Biochemist: The target is the CRISPR-associated endoribonuclease Cas2 from Peptostreptococcaceae.

Target sequence: MFVWVIYDIKLNKTRNRVIKQCKKYGLYRVQKSVFFGDIDLKALGSLKVLIRYIIDFKEDSVYVFPMTKKHLDEARFIGLSFDKSLVTGQTESIFF

Starting minibinder: SDRELARLMLELADESPEAFAQLMYERFGKVMGKERAQEIASSILEIFRRGKESGILKEYVERAKKSGKVSFAAMFEEIDESS

Folding the sequences together gives this model.
């Protein structure tokens, strides 16, 4: 499965530990604080456990966003509309 | 399948880096707030614009169609080196 991993980590030491684990699990650092890559569900579960152990839950945030076919198809079908409540045949266009 | 998903992602990003970035902005903004989501989506837009302009995205679309497996790490590295 493909995932985006995005983080906001206060301490440099903690941040470097998270970066090391994301790289170890085969994710690529696309930009500062942003990883993307192919990871299986078991490996993703292990990575999440390690990150939770490493970070300070009061100061740090780590977000994991799976890429889904549904969201990609909706963007292609009805332009840039992402309002899921309108998928059932409603017409809405959000385009730049 | 992951093969189909990779192809669909690459096709969208090559067709319109702006549409792909908007999709990411909408998804990220639901969780992390609009300012942070805009910052991240803008950086993704810049990368995919370079990928489109250099022809690298189109190359990886064709690879995805043929083999069904592509290295996103290799793709992003190529885009970074093209600048």
């Amino acid at each position: 499965m493909f995932v985006w991993v995005i983080y906001d980590i206060k301490l440099n030491k903690t941040r470097n530990r998270v970066i090391k684990q994301c790289k170890k699990y085969g994710l690529y650092r696309v930009q500062k604080s942003v990883f993307f890559g192919d990871i299986d569900l078991k490996a993703l579960g292990s990575l999440k456990v390690l990150i939770r152990y490493i970070i300070d839950f009061k100061e740090d945030s780590v977000y994991v966003f799976p890429m889904t076919k549904k969201h990609l198809d909706e963007a292609r079908f009805i332009g840039l509309s992402f309002d899921k409540s309108l998928v059932t045949g409603q017409t809405e266009s959000i385009f730049f | 399948s992951d093969r189909e998903l990779a192809r669909l992602m690459l096709e969208l990003a090559d067709e319109s880096p702006e549409a792909f970035a908007q999709l990411m902005y909408e998804r990220f903004g639901k969780v992390m707030g609009k300012e942070r989501a805009q910052e991240i989506a803008s950086s993704i837009l810049e990368i995919f614009r370079r990928g489109k302009e250099s022809g690298i995205l189109k190359e990886y679309v064709e690879r995805a169609k043929k083999s069904g497996k592509v290295s996103f790490a290799a793709m992003f590295e190529e885009i970074d080196e093209s600048s």

Structural biologist: All structures and effects on binding here are a model's predictions, presumably sensible guesses, but not measurements.

Biochemist: The first trial is M9I+M24L. In the binder, M9 on helix 1 touches target F36 and M67, and M24 on helix 2 touches target W4 and M67. What happens?

Structural biologist: Predicted affinity rises, and this becomes the running best. I9 trades F36 for target F2 and L72 while keeping M67, and L24 rests on W4. Branched side chains are less flexible than methionine and may settle more readily on this hydrophobic surface, though neither replacement can be credited alone.

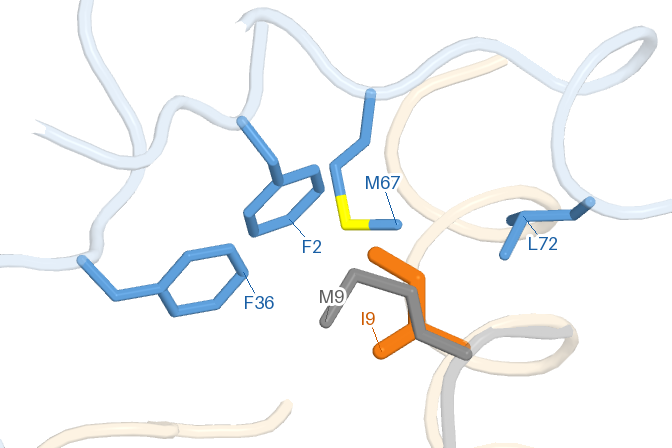
M9I beside target F2, F36, M67 and L72, with the old side chain gray, the new one orange and target residues blue. Throughout, dashed lines are the polar contacts of just the one model drawn; the text counts only contacts that most of the models share.

Biochemist: What about Q22K+I44S? Q22 in helix 2 lies against target F82, and I44 in helix 3 against target W4.

Structural biologist: There is a large predicted loss, so the pair is dropped. K22 keeps F82 and adds target I94, while S44 hydrogen-bonds to target Q31 but leaves W4. That bond probably cannot repay the lost hydrophobic cover on the tryptophan.

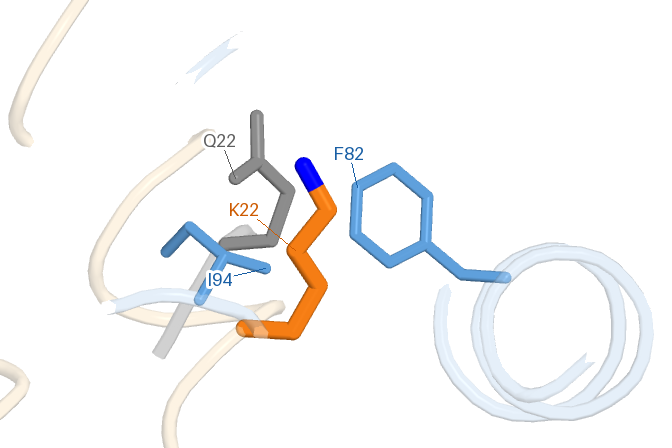
Q22K with target F82 and I94.

Biochemist: Next is I9M+F72R. I9 meets target F2, M67 and L72, and the binder's F72, in helix 5, meets target F2 and F36.

Structural biologist: Predicted affinity falls sharply, and the model cannot place the binder reliably. The starting design accommodated M9, so suspicion rests on R72, which would bring a charge between two aromatic rings.

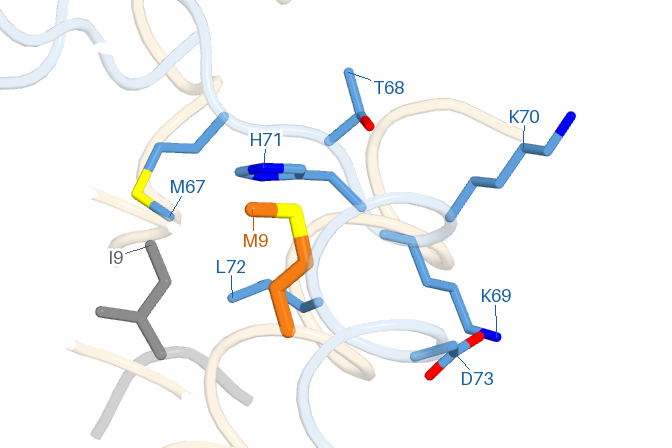
I9M overlaid on the earlier pose, near target M67, K69 and L72.

Biochemist: And I9F+E77M? That changes the same isoleucine, plus a helix 5 glutamate lying against target Y28.

Structural biologist: The predicted effect is negative. M77 stays on Y28, but F9 swaps target F2 and L72 for W4 and F36, and the binder's F76 loses F36. The bulkier ring may crowd its neighbor off that spot.

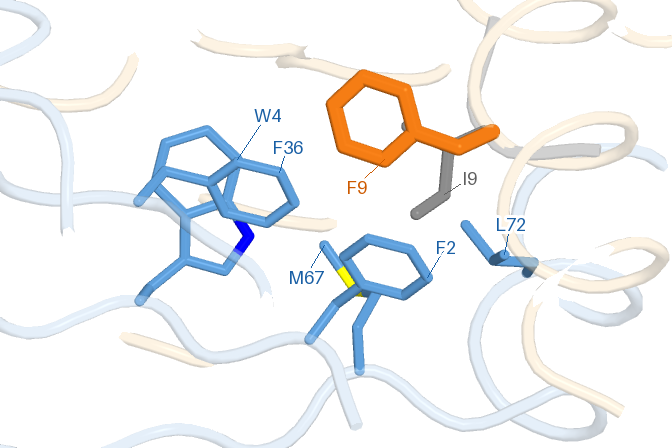
I9F among target F2, W4, F36, M67 and L72.

Biochemist: Take L8I+F76Y. L8 in helix 1 touches target K69, and F76 in helix 5 covers target Y28, V30 and F36.

Structural biologist: Predicted affinity is much lower. Yet Y76 keeps all three partners and I8 adds target L72, so the contacts offer little explanation. Burying the tyrosine hydroxyl in a nonpolar site could be the cost.

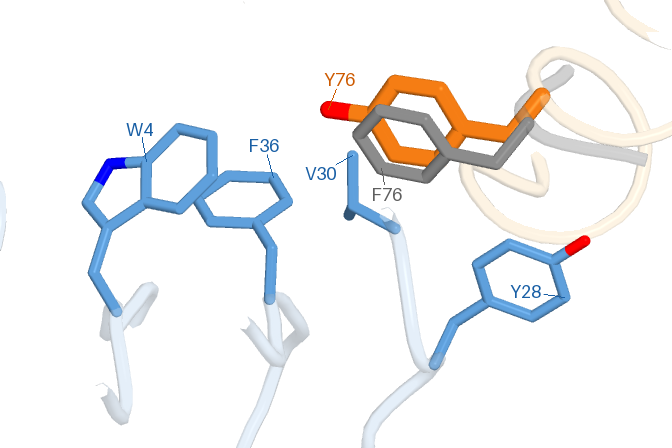
F76Y with target W4, Y28, V30 and F36.

Biochemist: How does F72Q+F76L fare? These helix 5 phenylalanines together cover target F2, Y28, V30 and F36.

Structural biologist: It brings a heavy predicted loss, with no dependable binding arrangement. Glutamine is polar and leucine is smaller, so the pair presumably strips too much packing from the target's aromatic strand residues.

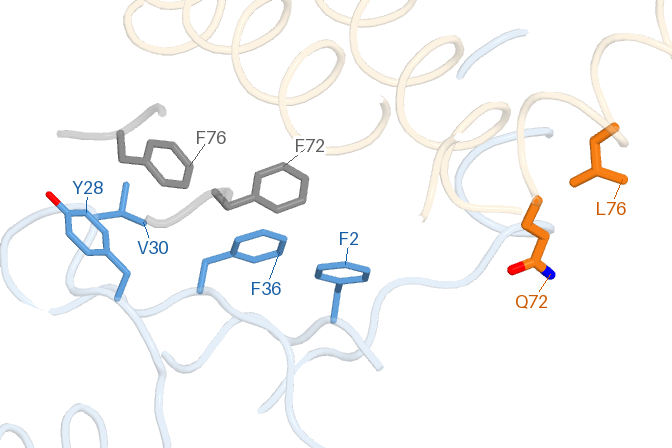
F72Q and F76L overlaid on the earlier pose, with target F2, Y28, V30 and F36.

Biochemist: Now E4Y+F28P. E4 in helix 1 touches target K69, and the binder's F28, in helix 2, touches target W4, I6 and F65.

Structural biologist: Predicted affinity falls. Y4 still meets K69, but P28 retains only F65. Proline has little reach and no backbone NH to sustain a helix, which makes it the likelier cause.

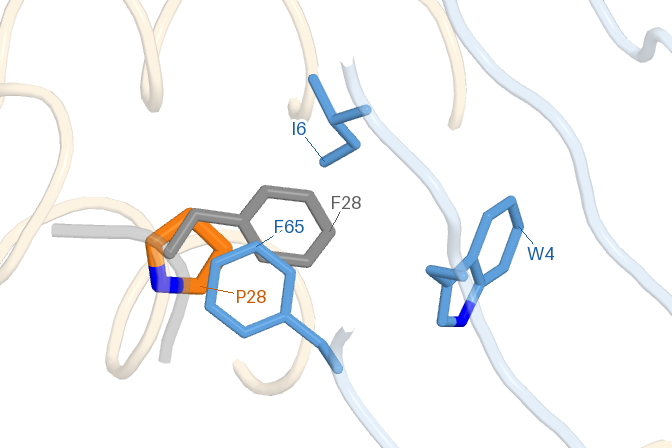
F28P with target W4, I6 and F65.

Biochemist: What does L8M+F28M do to those sites, L8 on target K69 and F28 on target W4, I6 and F65?

Structural biologist: Predicted affinity is essentially unchanged, and the running best stays. M8 adds target L72, while M28 keeps I6 and F65 without W4. A long, helix-friendly hydrophobic side chain seems able to stand in for the ring.

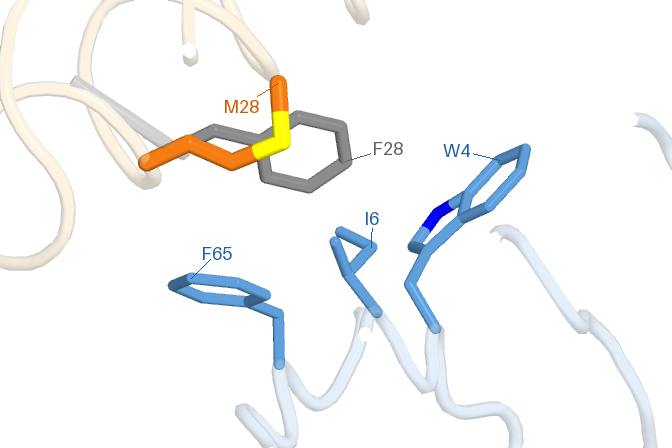
F28M with target W4, I6 and F65.

Biochemist: Then L23S+D80R. L23 in helix 2 touches target H71 and A75, while D80 in helix 5 has no lasting target contact.

Structural biologist: That is a predicted gain, and it becomes the running best, on top of M9I+M24L. S23 keeps only A75, and R80 just grazes target Y28. Nearby, the binder's R27 now packs against target F65 and P66, and its E77 hydrogen-bonds to Y28. The benefit may be indirect, with serine making room and arginine steadying E77, but the two replacements cannot be separated.

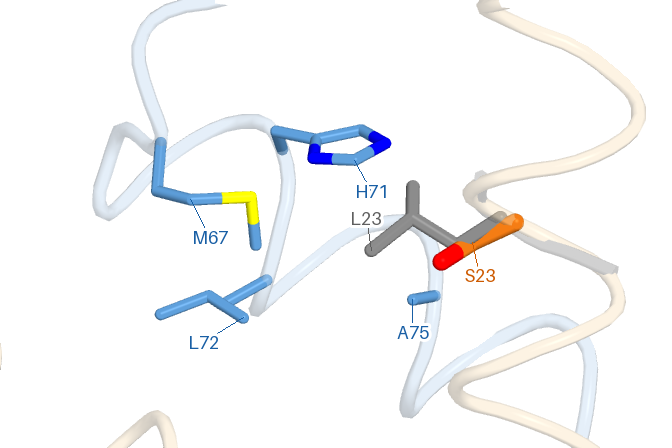
L23S with target M67, H71, L72 and A75.

Biochemist: From that design, what about E4T+A6E in helix 1? E4 now only brushes target K69, and A6 sits on target F2.

Structural biologist: The predicted effect is about neutral, so neither is kept. T4 has no steady partner, and E6 keeps F2 while approaching the like charge of target D38. This edge of the interface may be exposed enough for water to soften the repulsion.

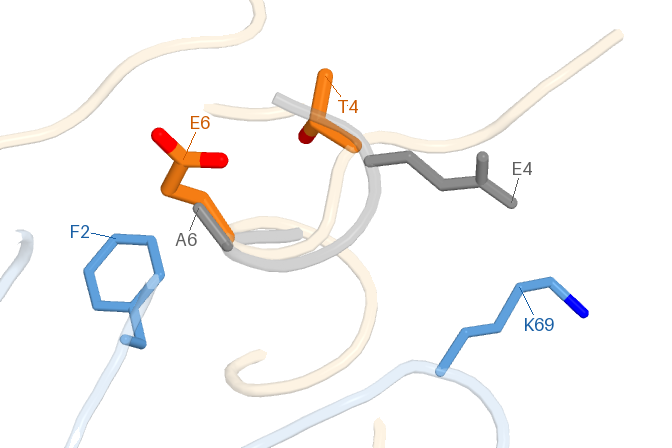
E4T and A6E with target F2 and K69.

Biochemist: And S1H+Y25F? S1, at the binder's tip, makes no regular contact, and Y25 in helix 2 touches target F96.

Structural biologist: Predicted affinity holds about level, and the running best stands. H1 also remains free, and F25 moves to target F95. Either ring apparently suits the target's aromatic tail.

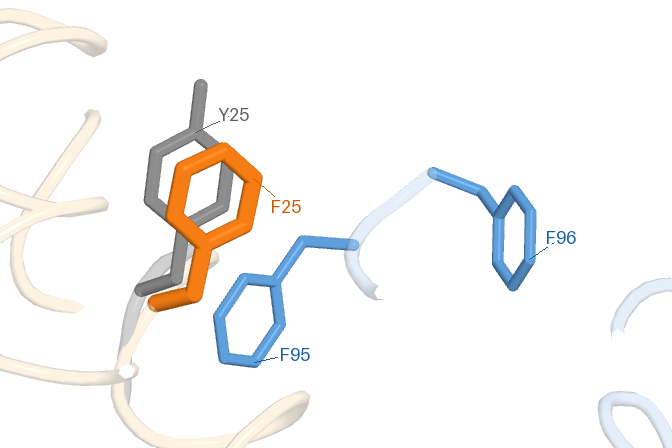
Y25F with target F95 and F96.

Biochemist: Consider R27M+A73S. R27 in helix 2 touches target F65, P66 and H71 and hydrogen-bonds to the P66 backbone. A73 in helix 5 touches target Y28.

Structural biologist: There is no clear predicted gain or loss, and the pair is left out. M27 keeps F65 and H71 without the hydrogen bond, and S73 stays on Y28. Arginine's nonpolar stem may matter more than its tip, although a new salt bridge from binder E11 to target R76 could be compensating.

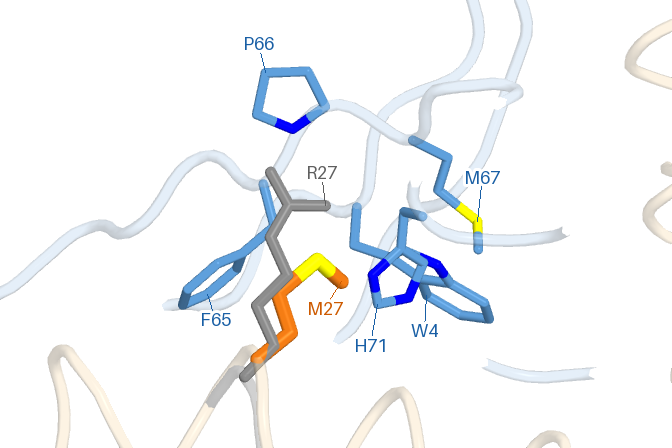
R27M with target W4, F65, P66, M67 and H71.

Biochemist: What of A21L+V31A, both in helix 2? A21 touches target F95, and V31 touches target Y63 and F65.

Structural biologist: Predicted affinity falls steeply, and the binder shifts on the target. A31 keeps both partners, L21 has none, and binder A6 and I9 come off target F2. Extra bulk at 21 or thinner packing at 31 could each unsettle the fit.

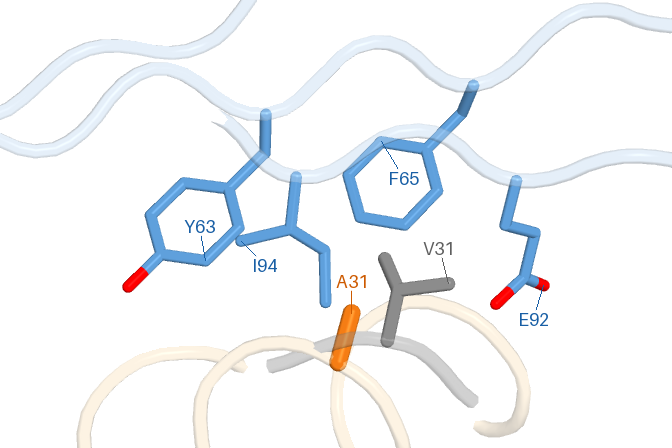
V31A with target Y63, F65, E92 and I94, the old binder overlaid on the new pose.

Biochemist: Next, S1R+E4A, changing the free S1 and the E4 that skims target K69.

Structural biologist: The predicted effect is strongly negative. R1 reaches target D40, A4 has no stable contact, and binder Y25 loses target F96. These changes do not explain so large a drop, especially as position 4 accepted threonine.

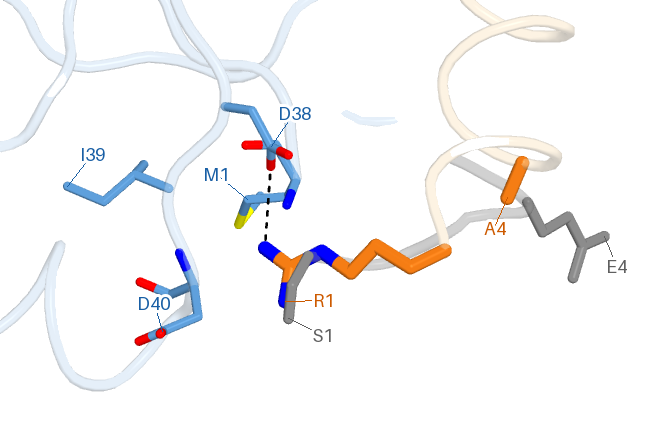
S1R and E4A with target M1, D38, I39 and D40, the old binder overlaid on the new pose.

Biochemist: How about F28E+F72Y? In the running best, F28 touches target I6 and F65, and F72 touches target F2 and F36.

Structural biologist: Predicted affinity is far lower, and no trustworthy pose emerges. Glutamate would bury a charge where methionine was tolerated, and tyrosine adds a hydroxyl to another hydrophobic site. Either or both could be responsible.

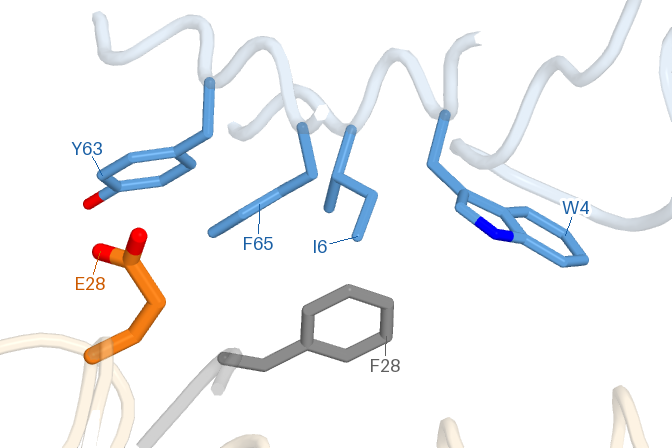
F28E overlaid on the earlier pose, with target W4, I6, Y63 and F65.

Biochemist: Now L12A+R27K. L12 in helix 1 lies against target R76, and R27 has its contacts with target F65, P66 and H71.

Structural biologist: Predicted affinity is much the same, so the running best remains. A12 only brushes target L72, and K27, like methionine, holds F65 and H71 without the backbone bond. Binder E15 loses its salt bridge to R76, while S23 gains a hydrogen bond to H71. These polar links seem individually dispensable.

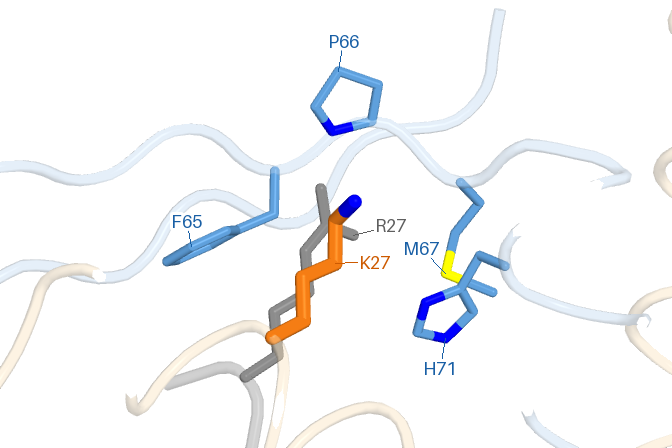
R27K with target F65, P66, M67 and H71.

Biochemist: What happens with V31F+I44K? V31 rests on target Y63 and F65, and I44 on target W4.

Structural biologist: The predicted loss is large, and the binder's placement becomes uncertain. Phenylalanine may be too big for valine's space, and lysine, like serine earlier, is probably a poor substitute for hydrophobic packing on W4.

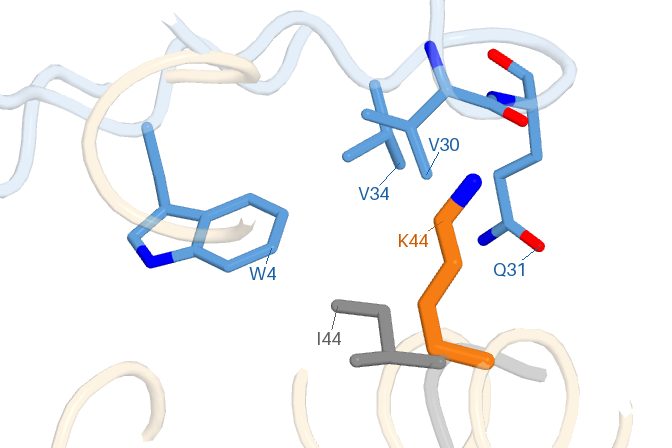
I44K overlaid on the earlier pose, with target W4, V30, Q31 and V34.

Biochemist: And L24F+I47K? L24 touches target W4 and M67, while I47 in helix 3 lightly meets target V30 and Q31.

Structural biologist: Predicted affinity falls a long way, without a credible pose. A rigid ring may overfill a site that accepts methionine or leucine, and lysine may be unwelcome beside V30.

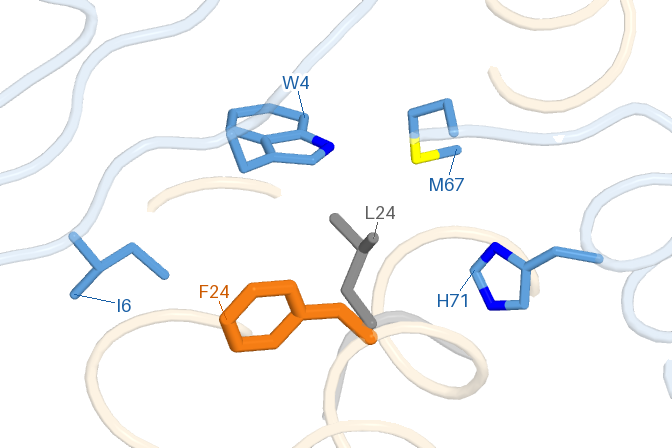
L24F overlaid on the earlier pose, with target W4, I6, M67 and H71.

Biochemist: Which design is best overall?

Structural biologist: The one carrying M9I+L23S+M24L+D80R. Its predicted affinity is much higher than the starting design's, and its interface is modelled with confidence.

Final sequence: SDRELARLILELADESPEAFAQSLYERFGKVMGKERAQEIASSILEIFRRGKESGILKEYVERAKKSGKVSFAAMFEEIRESS

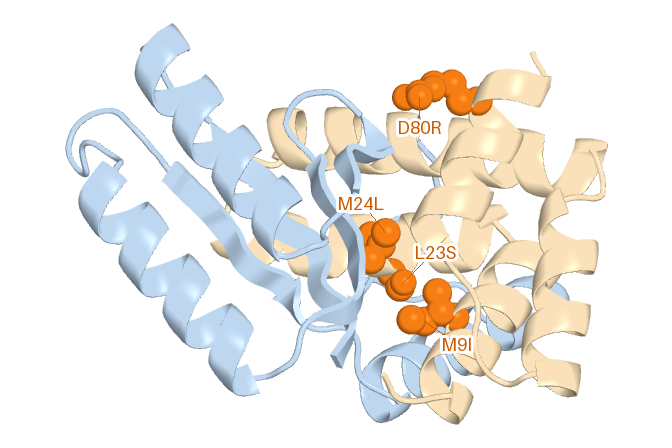
The whole final complex, with the target pale blue, the binder pale orange and side chains that differ from the start as orange spheres.

Biochemist: So what does this target want from a binder?

Structural biologist: The predictions favor close hydrophobic cover of the target's strands, though paired replacements make each position's role an inference. On the binder, that means phenylalanines at 72 and 76 over target F2, Y28, V30 and F36, and medium-sized branched residues in I9 on target F2, M67 and L72, L24 and I44 on target W4, and V31 on target Y63 and F65. Position 28 suits phenylalanine or methionine against target I6 and F65.

Around that core, the predictions favor serine at 23 together with arginine at 80, and accept either tested ring at 25 and a long side chain at 27. They argue against charges or hydroxyls in the core, larger rings at 9, 24 or 31, proline at 28, and giving up hydrophobic packing for a hydrogen bond.